# Designing a minibinder against an HTH araC/xylS-type domain-containing protein from Actinomycetes

Target sequence: MRAEQYQRQLDAVTDYIYAHLDDDLSLEVLAHVSGFSRYHWHRIYRAVRGETAAQTVRRLRLERAAAMLTETSWSIERIAWKAGFTGTEVFSRAFLRSYGTTPSRFRTGGRPASTDSPATSSGSGSTSSAREAPGWPVRVEARCGYRLAVSEHCGSYLDIGRAFSRVRDRVGVENLMVAIYEDDPDAVPPADLRSAAGAVVDPGTKIPHDLVERRVPAGRYAIMRYVGPYSSMHDAYRWLYGRWLPSSGEEPRDHPIVEEYLTDPASTPPVDAVTDILLPLL

Starting binder sequence: MKEEELKKLMSKSSTSGREEELLKYVRENPELVDEAIKLAKEYRDYFGHDQYDDLIDLLEEIKNS

Here is the predicted structure of the unmutated complex.
Amino acid sequence: MRAEQYQRQLDAVTDYIYAHLDDDLSLEVLAHVSGFSRYHWHRIYRAVRGETAAQTVRRLRLERAAAMLTETSWSIERIAWKAGFTGTEVFSRAFLRSYGTTPSRFRTGGRPASTDSPATSSGSGSTSSAREAPGWPVRVEARCGYRLAVSEHCGSYLDIGRAFSRVRDRVGVENLMVAIYEDDPDAVPPADLRSAAGAVVDPGTKIPHDLVERRVPAGRYAIMRYVGPYSSMHDAYRWLYGRWLPSSGEEPRDHPIVEEYLTDPASTPPVDAVTDILLPLL
Amino acid sequence: MKEEELKKLMSKSSTSGREEELLKYVRENPELVDEAIKLAKEYRDYFGHDQYDDLIDLLEEIKNS
């Protein structure tokens, strides 16, 4: 898949949002519109566009409202509702933050309040001033699949350690520890995040009754080697989805991201921790 | 219970971009205002979106009214 096609598919998302601003726009609907995997579309969107889909929705609602303020004599309440807000308090606060003035004052002023209005920034200028991110090592490999004994985790990814402790207690500490992360933490609230903490097990291993079997499928993977603390890993994900993937000629497969933890956190300083991030490919 | 409903409304407002149900609930249950501000600050720190700055401001106005 070429970089131009990535942009076209992301444009389809923004075009759909603009056409449906007064609807409740779900992540599932937007995933379908994008034509990307539901596991990867928002990570691509966020990394390439520099904002989340929710931020795009809010920005476009405000742009529509600004147009209505100048083009109609409708009440502030009606404009807020027509732009996709459900109340004037949220609308007025968001409008003030974005445009530097109240909706009423904007209407009577008859012109944009500043040259950096969100609507005029549609040129989507790179914020980079001639510097390039260094990137991370990525290799593309065909991998055999493997079995996991997992403890499923629902909630903040910061709390997945409890699920890993449960797995280690049942399986032992010598197995490769693996996580499957189903949701983009930039799009899904912490309480709704889904993941699985697991240990790789041999084909003949009986899965303990309080764990669940998952499989990491055989196939092609982009494997990014990350060295460092987990608190900084988001930069590597941004680069993988925003820079490497669109220029790679690859397309993500419809399977969640997988992390393989190659170092033992009990004996490894965070700055030396090694994690392989496995992006499944078509 | 009221704290569980607050958390559900915060999650719903985060995904819908619509905070009005949450604000109404806090006005009807003013004893929750400090917990709502704490939760909104957690969402702000987590997501980094301007909507949470706006939400925190509105919740502080409820608290101080």

All structures here are computed, and every verdict on binding is a prediction from a modeled interface score, not a measurement.

## 1. Positions 23 and 53

The first candidate changes binder leucine 23 to methionine and aspartate 53 to methionine, and the score is essentially unchanged. Position 23, in helix 2, goes from grazing target Glu89 and Val90 to grazing only Glu89. In helix 4, Met53 rests against target Arg97, which the aspartate hardly reached, but the pair brings no net benefit. The starting design remains the parent.

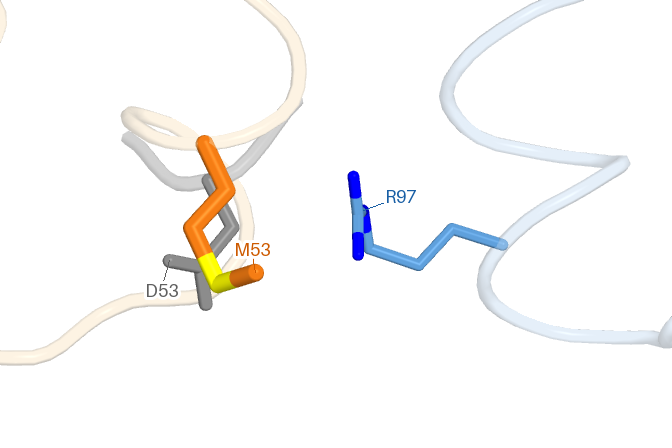
Aspartate 53 to methionine beside target Arg97, with the old side chain gray, the new one orange and target residues blue. Dashes in these pictures mark polar contacts in a single prediction; the text goes by what most predictions agree on, which may be fewer bonds.

## 2. Position 14

Changing serine 14 to isoleucine gives a candidate that is inferior by the score. Ser14, in helix 1, only brushes target Pro189, and the variant cannot be placed reliably. A bulky, branched side chain may fit poorly here, though so faint a contact explains little. The edit is dropped.

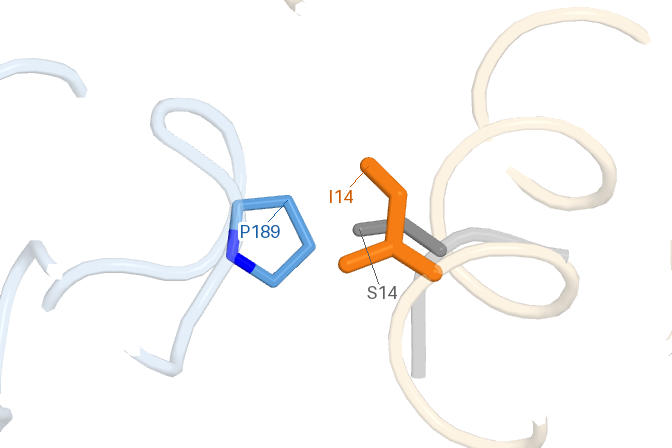
Serine 14 to isoleucine, near target Pro189.

## 3. Position 61

With glutamate 61 changed to leucine, the candidate is expected to be a weaker binder. Binder Glu61, in helix 4, forms a salt bridge with target Arg93. Leucine has no charge to offer, which probably explains why no dependable pose emerges. The parent stays.

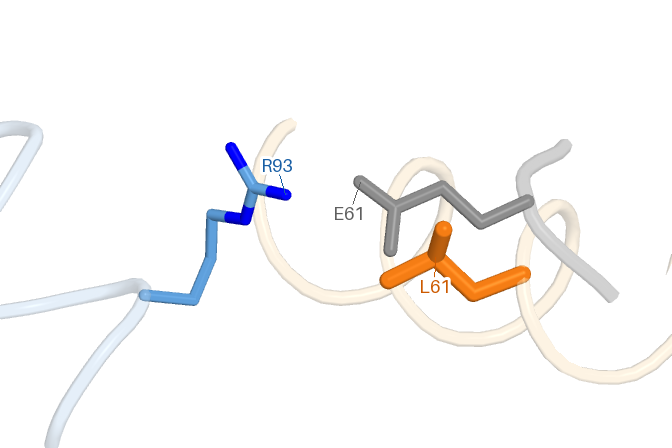
Glutamate 61 to leucine, with target Arg93.

## 4. Position 43

Editing tyrosine 43 to phenylalanine leaves predicted binding about level. Either ring, projecting from helix 3, lies against target Pro189, so the hydroxyl appears dispensable. The parent keeps its tyrosine.

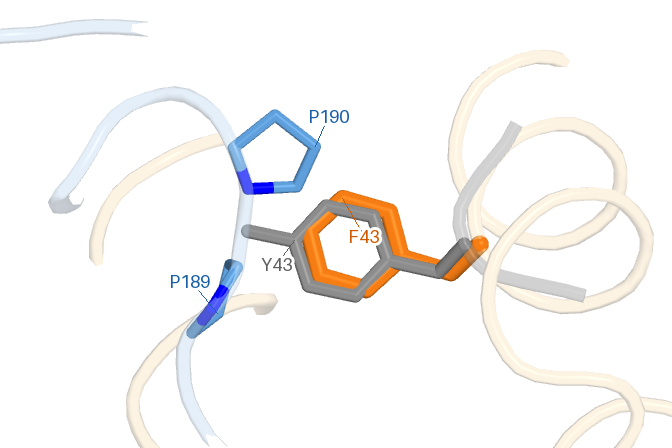
Tyrosine 43 to phenylalanine, with target Pro189 and Pro190.

## 5. Positions 20 and 57

This candidate combines glutamate 20 to aspartate with aspartate 57 to glutamate, and it is far superior by the score.

In helix 2, Glu20 hydrogen-bonds to target Thr86 and to the backbone of Thr86 and Gly87. The shorter Asp20 bonds instead to the backbone of Gly87 and Val90. It still nestles against all three residues, although its charge sits close to that of target Glu89.

In helix 4, Asp57 pairs only with target Arg97, whereas the longer Glu57 bridges both Arg93 and Arg97. Binder Thr15 also gains contact with target Leu27. Neither edit can be credited alone, and both carry forward in the new parent.

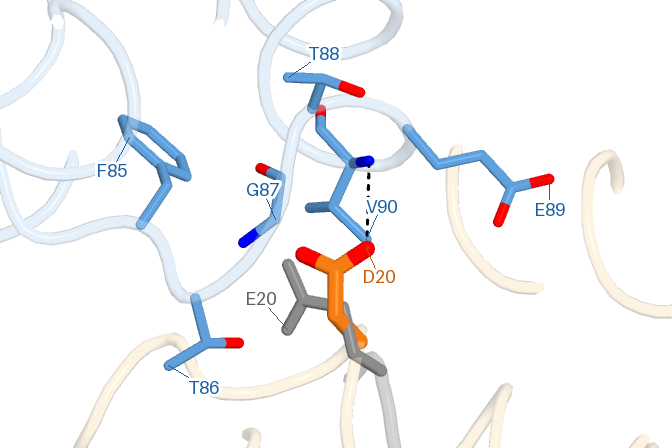
Glutamate 20 to aspartate, with target Thr86, Gly87, Glu89 and Val90.

## 6. Positions 57 and 61

Glutamate 57 to serine, together with glutamate 61 to leucine, yields a much weaker expected binder. In the parent, these acids form salt bridges to target Arg93 and, through Glu57, to Arg97. Neither replacement is charged, and the modeled pose becomes uncertain. The leucine edit was already costly in the starting design, but the serine's share is not isolated. Both are discarded.

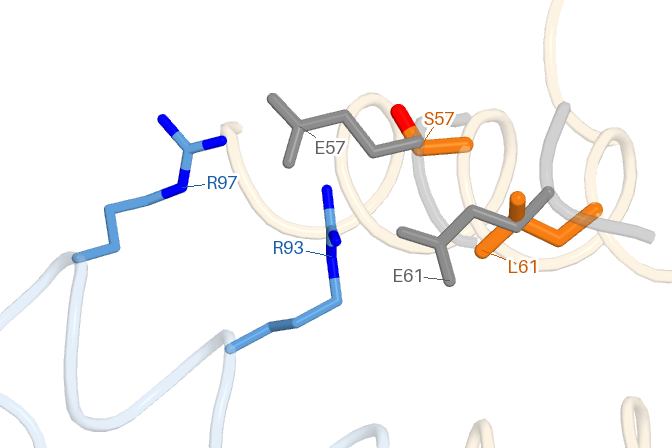
Glutamate 57 to serine and glutamate 61 to leucine, with target Arg93 and Arg97.

## 7. Positions 46 and 58

Here tyrosine 46 to leucine accompanies leucine 58 to glutamine, and the result is markedly inferior by the score. Binder Tyr46, in helix 3, covers target Pro185 and Pro190 and hydrogen-bonds to the Pro185 backbone. Leucine has neither its ring nor its hydroxyl. Binder Leu58, in helix 4, sits against target Glu89, Val90 and Arg93, where a polar amide may be less suitable. With no trustworthy pose, either edit could be responsible, and neither is kept.

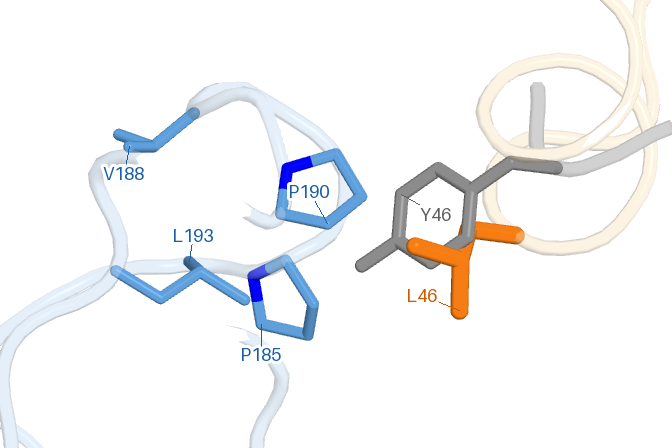
Tyrosine 46 to leucine, with target Pro185, Val188, Pro190 and Leu193.

## 8. Position 5

The score hardly moves when glutamate 5 changes to lysine. Neither side chain in this part of helix 1 touches the target consistently, which likely makes the charge reversal tolerable. The contact between binder Thr15 and target Leu27 disappears without evident cost. The parent is retained.

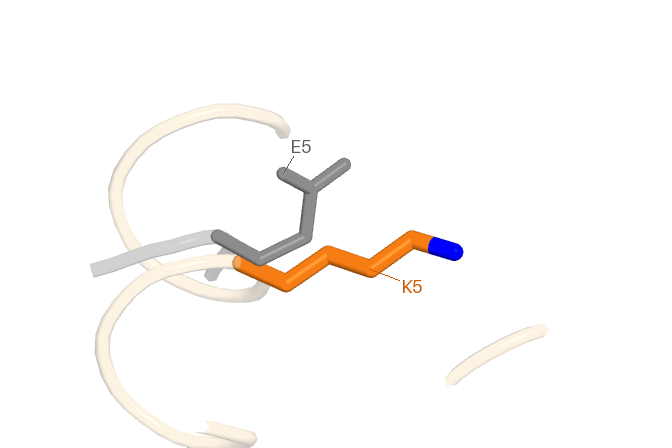
Glutamate 5 to lysine, with no target residue near enough to draw.

## 9. Positions 18 and 20

Weaker binding is predicted for arginine 18 to alanine combined with aspartate 20 to asparagine. Binder Arg18, in the loop before helix 2, leans on target Thr86, while alanine makes no lasting contact. Asn20 still touches Thr86 and Gly87 but loses the backbone hydrogen bonds and the packing on Val90. The Thr15 contact with target Leu27 also goes. This candidate cannot separate the two edits, and both are dropped.

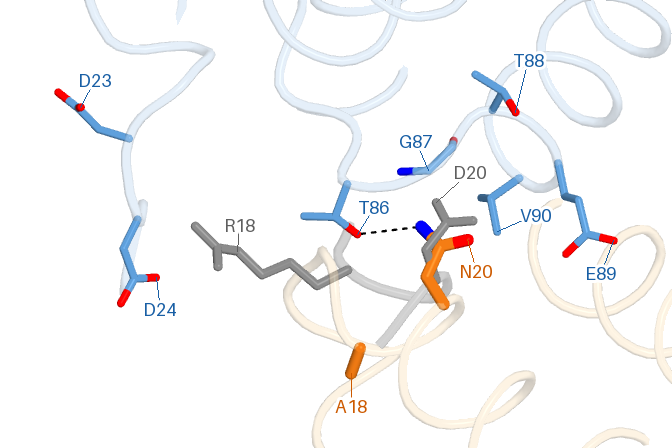
Arginine 18 to alanine and aspartate 20 to asparagine, with target Asp23, Asp24, Thr86, Gly87 and Val90.

## 10. Positions 27 and 58

Pairing arginine 27 to lysine with leucine 58 to alanine makes the candidate greatly inferior by the score. Binder Arg27, in helix 2, forms a salt bridge with target Glu89, and lysine keeps the charge but changes its reach and geometry. Alanine removes most of the nonpolar bulk that Leu58 sets against target Val90 and its neighbors. Either loss might matter, but no reliable pose is available to check. The parent stands.

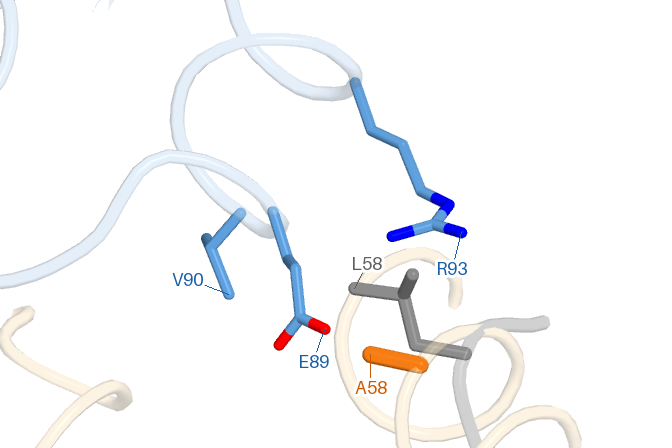
Leucine 58 to alanine, with target Glu89, Val90 and Arg93.

## 11. Positions 19 and 61

A candidate carrying glutamate 19 to lysine and glutamate 61 to proline is expected to bind far more weakly. Binder Glu19, in helix 2, pairs with target Arg58 and touches Val90, so lysine would bring like charges together. Proline removes the bridge to target Arg93 and may distort helix 4. These reasons are inferred, since the variant has no well-defined pose. Neither edit survives.

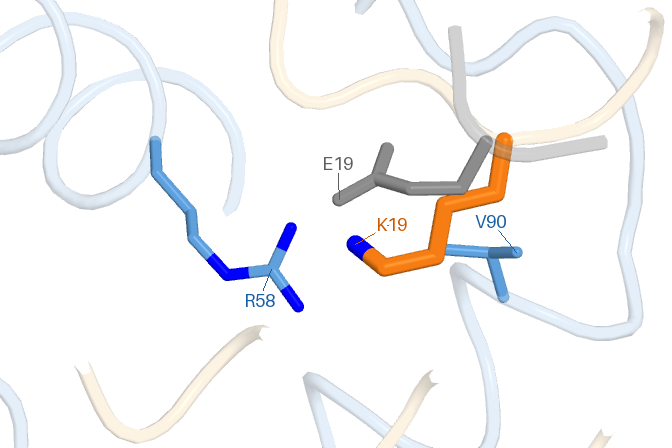
Glutamate 19 to lysine, with the variant laid onto the parent's pose beside target Arg58 and Val90.

## 12. Position 20

On its own, aspartate 20 to asparagine is inferior by the score. Asn20 touches only target Thr86, giving up the packing and backbone hydrogen bonds at Gly87 and Val90, and binder Thr15 again leaves target Leu27. Backbone NH groups often suit a carboxylate, and that benefit seems to outweigh repulsion from target Glu89. This edit could account for the decline in candidate 9, leaving the value of Arg18 unsettled. The parent keeps Asp20.

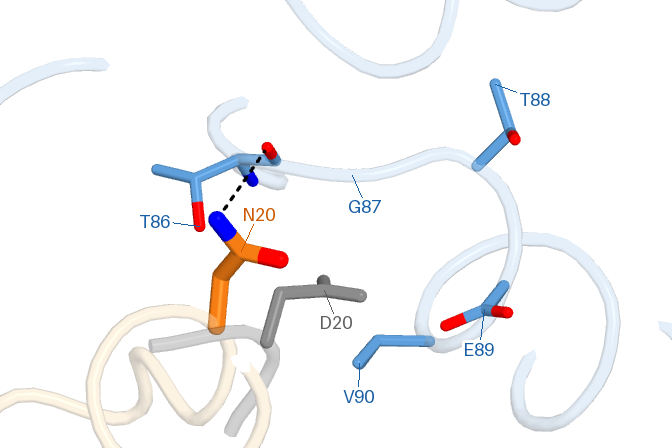
Aspartate 20 to asparagine, with target Thr86, Gly87, Glu89 and Val90.

## 13. Position 16

Serine 16 to proline produces a stronger expected binder. This loop position keeps its backbone hydrogen bond to target Arg61, and the proline ring adds packing against target Ala54 and Val57. Nearby, the binder's Gly17 backbone and Asp20 gain hydrogen bonds to target Thr86.

Three contacts are lost: binder Glu19's salt bridge to Arg58, Thr15's contact with Leu27 and Asp20's packing on Thr86. Proline may more than compensate by covering a nonpolar patch and stiffening the loop. This candidate becomes the parent.

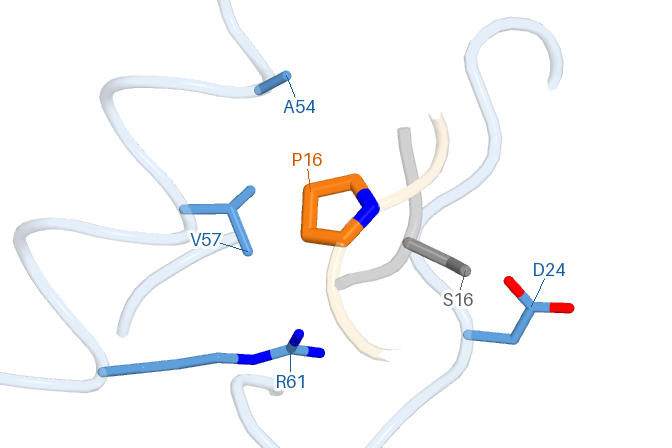
Serine 16 to proline, with target Asp24, Ala54, Val57 and Arg61.

## 14. Position 15

After the edit of threonine 15 to asparagine, the candidate is superior by the score, and by a wide margin. Thr15 only skims target Asp24, whereas Asn15 hydrogen-bonds to target Arg61. Binder Arg18 also gains a hydrogen bond to the backbone of target Asp23. An amide oxygen is a good acceptor for arginine, and the two new bonds plausibly secure the loop. The edit is kept.

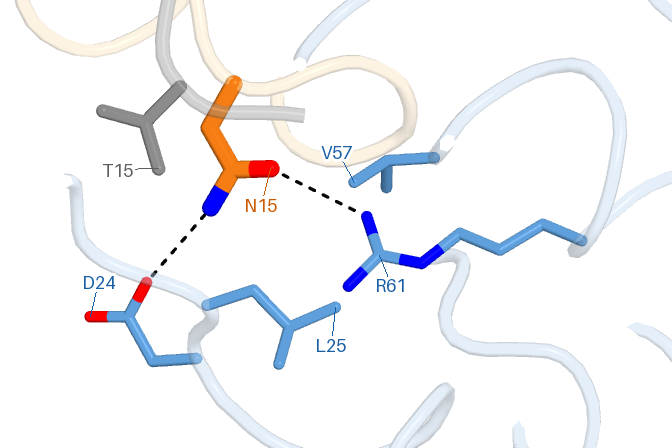
Threonine 15 to asparagine, with target Asp24, Leu25, Val57 and Arg61.

## What the predictions favor

Candidate 14 is the best design, with a confidently modeled interface and much stronger predicted binding than the start. It carries Asn15, Pro16, Asp20 and Glu57.

Final binder sequence: MKEEELKKLMSKSSNPGREDELLKYVRENPELVDEAIKLAKEYRDYFGHDQYDDLIELLEEIKNS

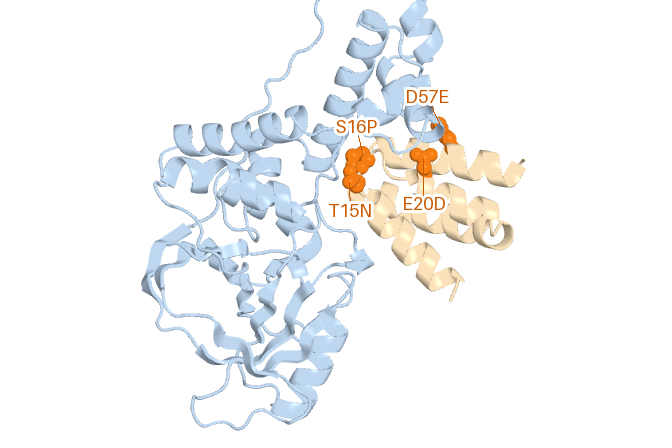
The final complex, with the target pale blue, the binder pale orange and side chains that differ from the start as orange spheres.

In the binder's loop, the predictions favor a hydrogen-bond acceptor at 15 for target Arg61 and a compact nonpolar ring at 16 for target Ala54 and Val57. At 20, they favor a carboxylate against target Thr86 and Gly87.

Along helix 4, acids at 54, 57 and 61 meet the target's Arg58, Arg93 and Arg97. Binder Leu58 covers target Val90, and binder Arg27 pairs with target Glu89. Aromatic rings at 43, 46 and 47 lie on the target's proline-rich loop from Pro185 to Pro190, with phenylalanine serving about as well as tyrosine at 43.

The clearest edits to avoid are isoleucine at 14, asparagine at 20 and leucine at 61. The replacements tried at 19, 27, 46 and 58, along with serine at 57 and proline at 61, also warrant caution, although each was unfavorable only as part of a pair.